The binder covered a largely helical face of the DUF4406 domain-containing protein, where leucine, valine, methionine and tryptophan side chains lay among polar and charged residues. Every structure and binding outcome described here was predicted by computation, not measured.

Target sequence: MKRIYLAGPMTGLPDFNYPAFHAEAARLRQLGYHVENPAENPAPACGTWAGYMRLALVQLVTCDSIALLPGWIHSKGARLEFTVAKNLGMRAIDASQITEPARAAA

Starting minibinder, 70 residues: SILARAVRRLRRRLRKVRRGIALALARKQGTEYQPLPGDEPPDPAFARAFSPYSVEQLASLVPFFDRLLA

Structure prediction before any mutation:
């Protein structure tokens, strides 16, 4: 089983782009992947950037792969997550290219 | 054990992130990065990735990672 972290732009988009995150997480889970979707994270008690970032970085380091939503290159948060993932040896892939069921991906 | 190897991998990843934050902070403050004895050098790519964030933002992450790595 592969654990996938979902990364993409949120700030400045309608509904923080959450519908796109939720749709892709649902699709990947239906294919059998375990998905860490930051759009599902609860608001931290402090409500600050640090609270969100602490949770996101811990989730990221537990994953095997990072799946990138369209527009991620223009998001400072997604670029941070991409750079961290690459330098931790995680597989990086555009989310739309993940079309094979988890069982078939030997 | 499988669990012990998974915990060691997770701790190594957390240390790499922590070192990248430290390097980014040192660069923003105009100070020298002070690695621990025997530690690996921090990855400059991590420092670059953290560069858009303020000293206050980055410093706020430090106690959290230090607690995880204790």
């Amino acid at each position: 089983m592969k654990r996938i972290y979902l990364a993409g732009p949120m700030t400045g988009l309608p509904d923080f782009n959450y519908p796109a995150f939720h749709a892709e997480a649902a699709r990947l889970r239906q294919l059998g992947y375990h998905v860490e979707n930051p759009a599902e994270n609860p608001a931290p008690a402090c409500g600050t950037w640090a609270g969100y970032m602490r949770l996101a970085l811990v989730q990221l380091v537990t994953c095997d792969s990072i799946a990138l939503l369209p527009g991620w290159i223009h998001s400072k948060g997604a670029r941070l997550e991409f750079t961290v993932a690459k330098n931790l040896g995680m597989r990086a892939i555009d989310a739309s290219q993940i079309t094979e069921p988890a069982r078939a991906a030997a | 054990s499988i669990l012990a190897r998974a915990v060691r991998r997770l701790r190594r990843r957390l240390r790499k992130v922590r070192r990248g934050i430290a390097l980014a902070l040192a660069r923003k403050q105009g100070t020298e990065y002070q690695p621990l004895p025997g530690d690996e050098p921090p990855d400059p790519a991590f420092a670059r990735a953290f560069s858009p964030y303020s000293v206050e933002q980055l410093a706020s992450l430090v106690p959290f990672f230090d607690r995880l790595l204790a």

Initially, the binder's first helix lay against target V61 and L88, and its second against target L80, T83, V84, N87 and L88. The following loop reached target W49 and K76, while the third helix covered target W49, M53, R54, L57 and V58. All replacements below were made in the binder, and each mutant was built on and compared with the working design, the best one up to that point.

The first mutant, L14E with A49V, was predicted to bind much more weakly. Binder L14 had rested on target V61, which the glutamate only grazed, whereas valine kept alanine's contacts with target L80 and T83. A charge beside a hydrophobic surface was the likelier problem, although the replacements were not tested separately.

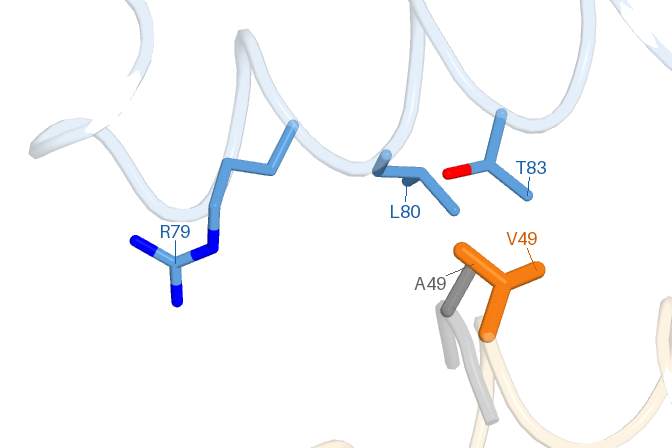
A49V beside target R79, L80 and T83, with the old side chain gray, the new one orange and target residues blue. In every panel, a dashed line is a polar contact in that particular model; the text follows the consensus of the predictions, so the two can differ.

F46D was predicted to destabilize the complex severely. In the second helix, the phenylalanine had lain against target V84, N87 and L88, and the mutant could not be placed reliably. A small, charged aspartate probably suited this mostly nonpolar patch badly.

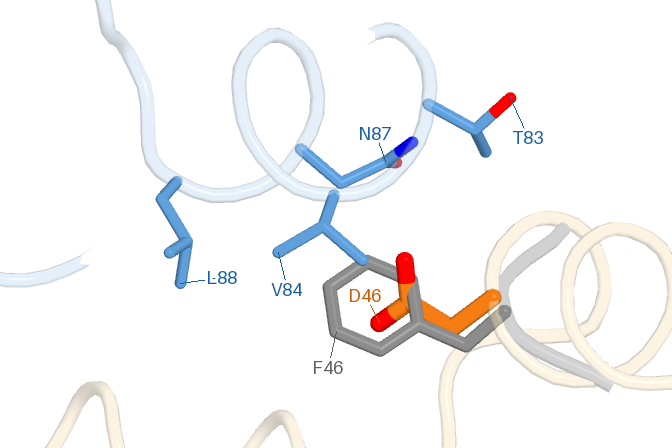
F46D laid onto the earlier design's pose, with target T83, V84, N87 and L88.

Combining F46S and Y53F gave a far poorer predicted binder. Serine traded the ring's packing for a hydrogen bond to target N87. In the loop, phenylalanine lost tyrosine's contact with target W49 and its hydrogen bond to the target K76 backbone, settling against target R79, L80 and T83. The salt bridge from binder R9 to target D64 also disappeared. Either replacement could have been responsible.

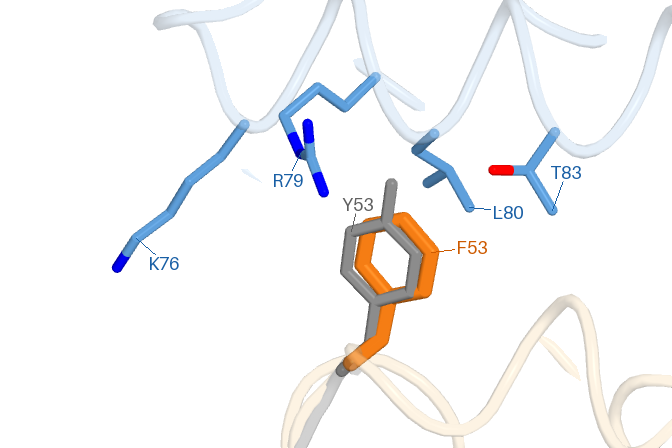
Y53F with the old binder laid onto the new pose, near target K76, R79, L80 and T83.

D43S was predicted to be tolerated, without benefit. This loop position went from brushing target N87 to hydrogen bonding with it, and binder K16 gained a bond to that residue's backbone. Such bonds may have done little more than replace those made with water.

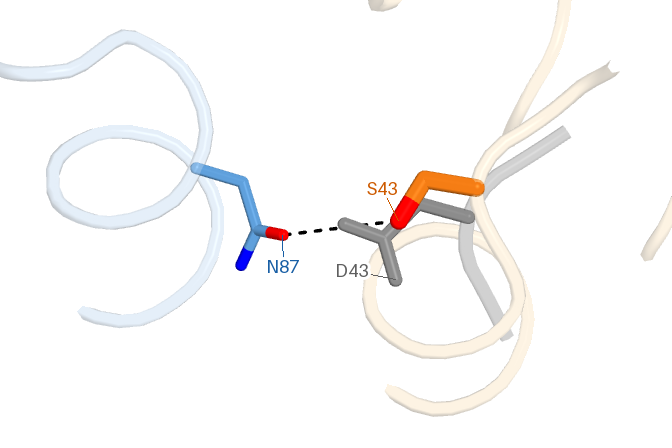
D43S next to target N87.

Y53W with Q57W was predicted to be highly damaging. Both original residues had touched target W49, and the mutant had no dependable binding position. Two bulky indole rings may have crowded this corner.

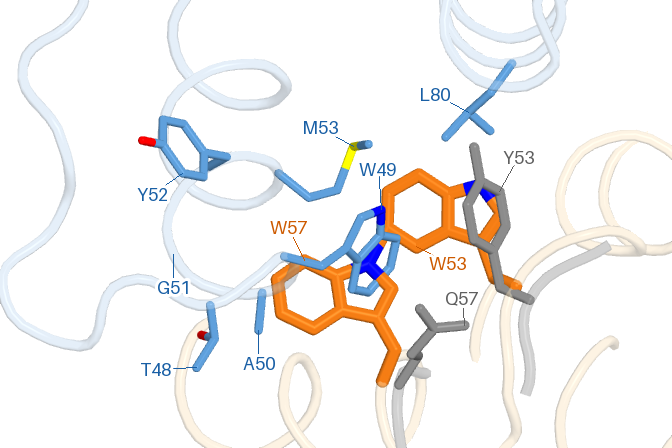
Y53W and Q57W laid onto the earlier design's pose, around target W49, M53 and L80.

Q57E was predicted to stabilize the complex and was carried forward into the working design. Glutamate preserved the third helix's contact with target W49. Elsewhere, binder K16 gained hydrogen bonds to target N87, while binder R9 lost its salt bridge to target D64. The local contacts did not explain the gain, though a negative charge may have suited the nearby target K76.

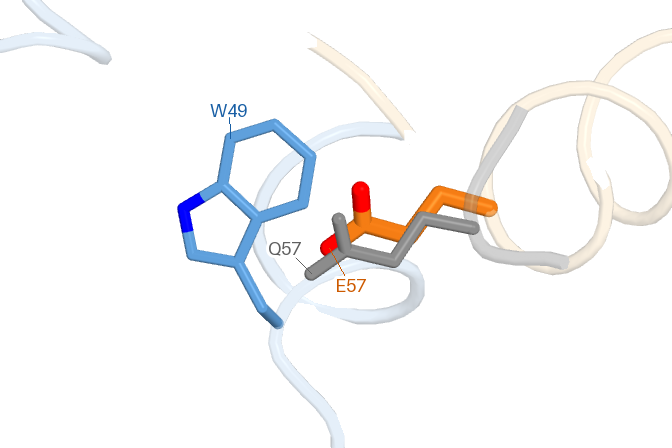
Q57E beside target W49.

F46L with A49K left predicted binding about the same. Leucine retained contact with target N87 but not V84, and lysine touched target T83 as alanine had. The binder shifted, its R13 leaving the backbone of target V61 and C63 for that of target L88. New packing by binder L14 and F50 may have offset the losses.

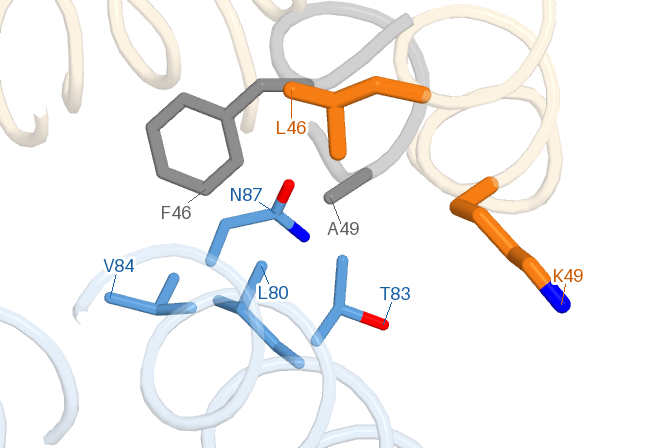
F46L and A49K with target L80, T83, V84 and N87.

The mutant carrying D43E and F50W was predicted to bind far more weakly. Binder D43 had only skimmed target N87, while binder F50 had sat against target L80, and no reliable arrangement emerged after the change. Tryptophan was plausibly too large there, but its effect was not isolated.

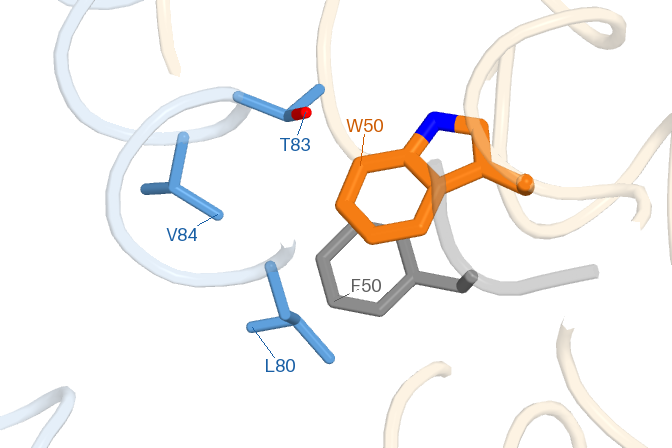
F50W near target L80, T83 and V84.

Y53L made a poorer predicted binder. Leucine still reached target W49 but gave up the packing against target K76 and L80 and the hydrogen bond to the K76 backbone. In this pose, the shorter side chain apparently could not span the site.

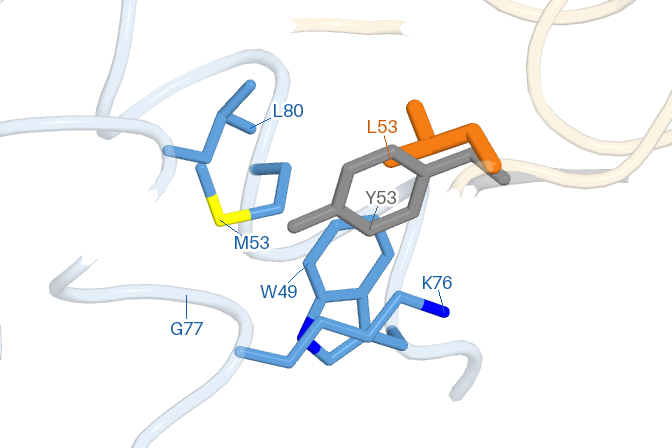
Y53L among target W49, M53, K76 and L80.

L10N with S60D was predicted to bind much more tightly, and both replacements entered the working design. In the third helix, serine had scarcely reached target A50 and R54, whereas aspartate packed against the former and formed a salt bridge with the latter. Binder position 10 moved from the fringe of target V61 and T62 onto target L88. As the pose shifted, binder I2 and L3 met target T62, binder L3 also met target V58, and binder R13 released target V61 and C63. Charge pairing was an attractive explanation, but it could not be separated from L10N or the repositioning.

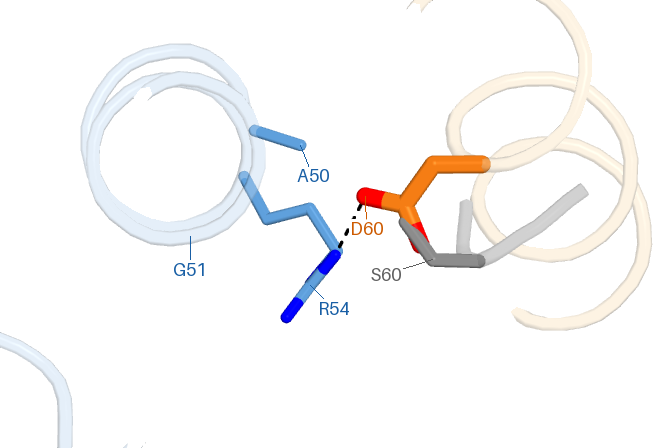
S60D with target A50, G51 and R54.

K16S was predicted to destabilize the complex. Both lysine and serine made only marginal contact from the first helix to target N87, so the contacts offered no explanation. Serine's lower preference for helices may have contributed.

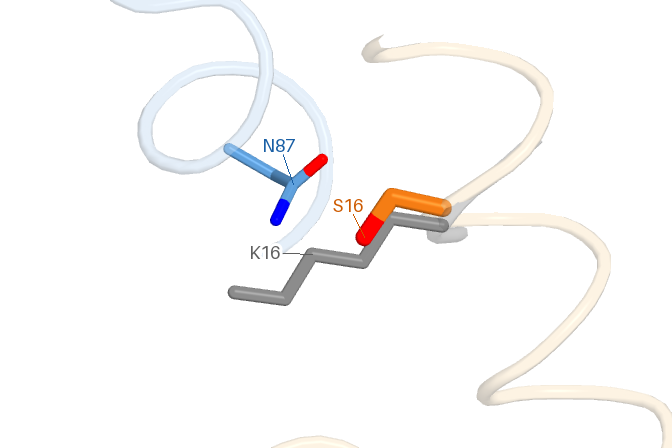
K16S near target N87.

Y53F, now on its own, was predicted to weaken binding. The ring stayed against target W49, K76 and L80, but the hydrogen bonds to the backbone of target K76 and L80 were gone. This suggested that an aromatic ring in this spot benefited from a hydroxyl able to pair with the neighboring backbone.

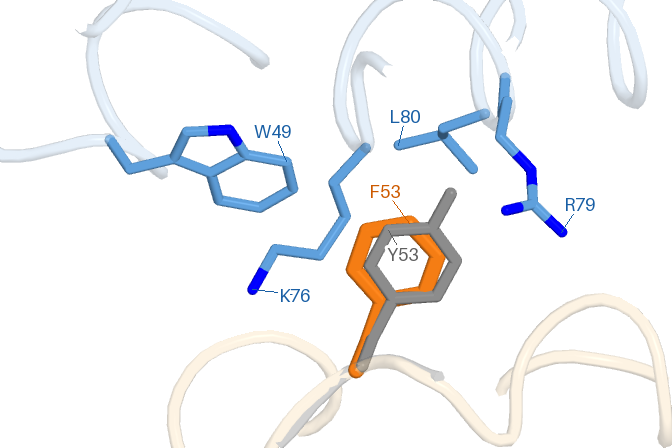
Y53F among target W49, K76, R79 and L80.

A49N was predicted to be neutral. Asparagine turned a glancing contact between the second helix and target T83 into fuller packing, which apparently added little.

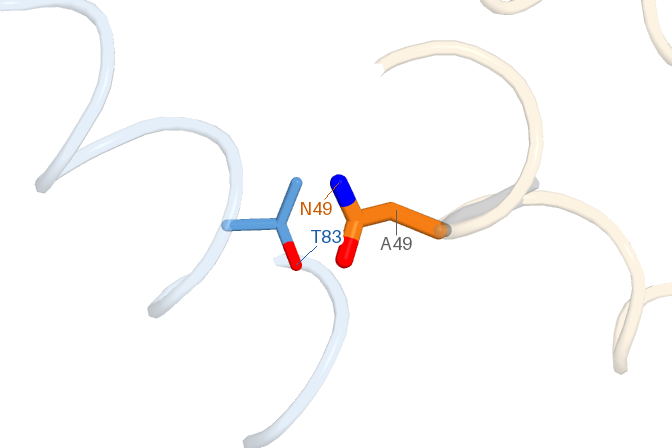
A49N beside target T83.

Y53L, repeated on the current working design, was predicted to be tolerated. Leucine lost target L80 and the backbone hydrogen bonds, but this time held target K76 as well as W49, which may explain the milder result. The hydrogen bonds were therefore not indispensable, and the contacts did not reveal why leucine fared better than phenylalanine. The working design kept tyrosine.

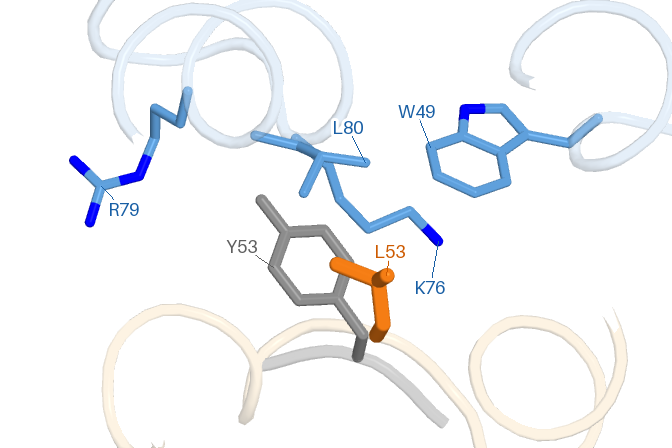
Y53L with target W49, K76, R79 and L80.

Pairing R5A with A49N made no appreciable difference to predicted binding. Binder position 5 had no lasting contact with the target as either residue, and asparagine again leaned on target T83.

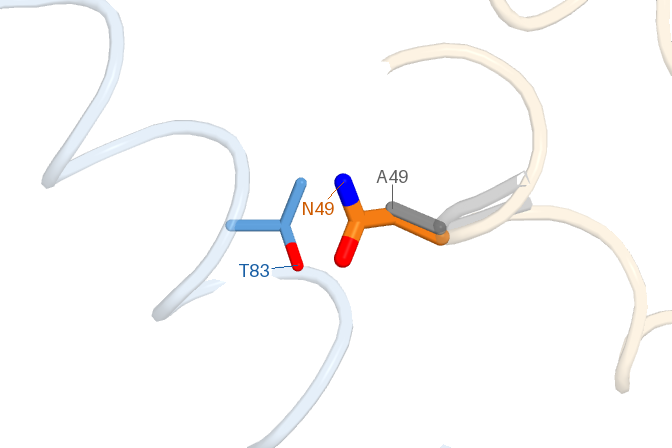
A49N from the paired mutant, next to target T83.

I2H with F46H was predicted to be damaging. Binder H2 kept contact with target R3 and added a hydrogen bond to it, but lost target T62. Binder H46 likewise bonded to target N87 but lost target T83, and the backbone hydrogen bond between binder R13 and target N87 vanished. The new polar contacts seemingly did not repay the lost packing, though neither histidine could be blamed individually.

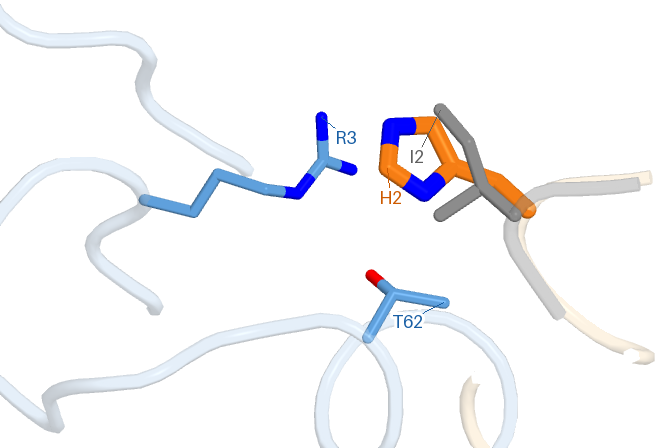
I2H beside target R3 and T62.

With R5A alone, predicted binding was essentially unchanged. This was consistent with a first-helix position where neither arginine nor alanine steadily engaged the target.

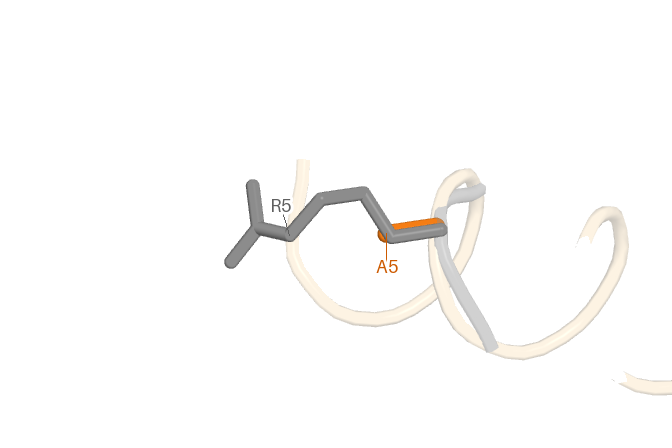
R5A, with no target residue close enough to draw.

Y53E with L61Y was predicted to destabilize the complex greatly. Glutamate kept only its packing against target K76, losing target W49, L80 and the backbone hydrogen bonds, and binder E57 also left target W49. In the third helix, binder L61 had lightly touched target M53, L57 and L80, whereas tyrosine pressed against target A50, M53 and L80. Uncovering target W49 was a plausible cause, as was crowding by the new ring.

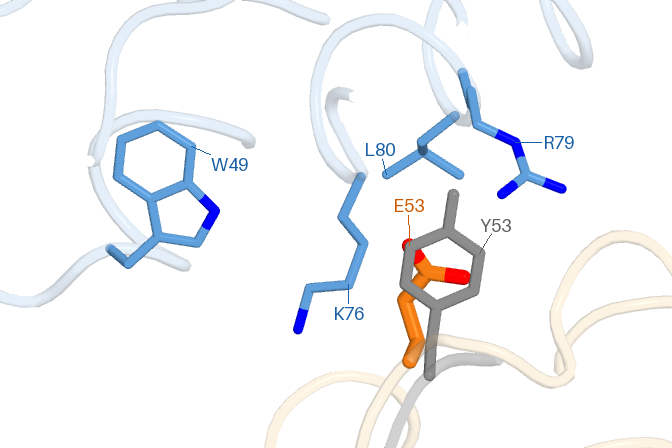
Y53E among target W49, K76, R79 and L80.

S51E gave neither a better nor a poorer predicted binder. At this second-helix position, neither serine nor glutamate found a consistent partner on the target.

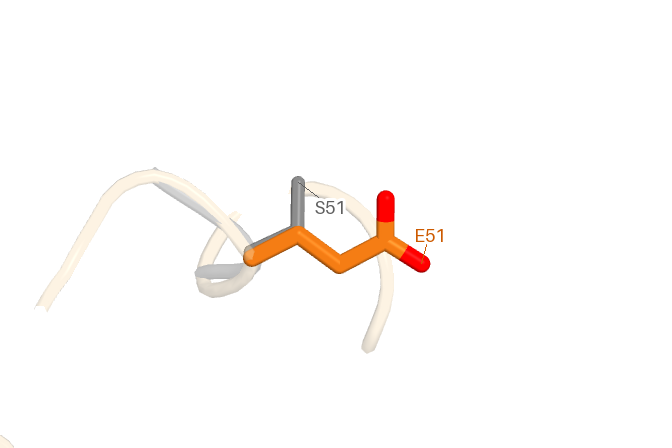
S51E, with no target residue within drawing range.

The best design overall carried L10N, Q57E and S60D. It was predicted to bind much more tightly than the starting design, and its interface was modelled with confidence.

Final sequence: SILARAVRRNRRRLRKVRRGIALALARKQGTEYQPLPGDEPPDPAFARAFSPYSVEELADLVPFFDRLLA

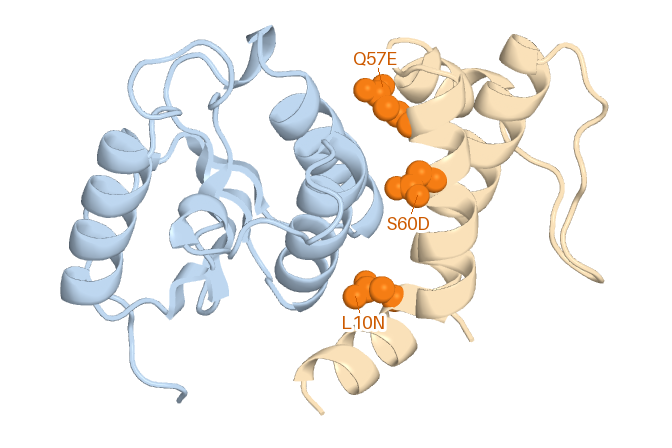
The whole final complex, with the target pale blue, the binder pale orange and side chains that differ from the start as orange spheres.

Overall, the predictions favored broad hydrophobic coverage, with acidic side chains placed beside the target's basic ones. In the final model, binder E57 paired with target K76 while resting on target W49, and binder D60 paired with target R54. Of the retained replacements, only Q57E was predicted to be advantageous in isolation, since the others were tested together. Binder I2 and L3 supplied aliphatic packing around target T62, binder N10, R13, L14 and V17 surrounded target N87 and L88, and binder F64 and F65, never varied, covered target L57.

The favored side chains in the second helix were large and nonpolar: phenylalanine at binder position 46, with leucine tolerated alongside A49K, and phenylalanine at 50, against target L80 and T83. Tyrosine was the most dependable choice at binder position 53, where leucine matched it only in the later pose, and lysine was preferred to serine at 16. Binder positions 5, 49 and 51 accepted some change without gain. The predictions argued against polar or charged residues at binder position 46 and phenylalanine at 53. With less certainty, because the evidence came from paired replacements, they also disfavored glutamate at binder positions 14 and 53, histidine at 2, and bulkier aromatics at 50, 53, 57 and 61.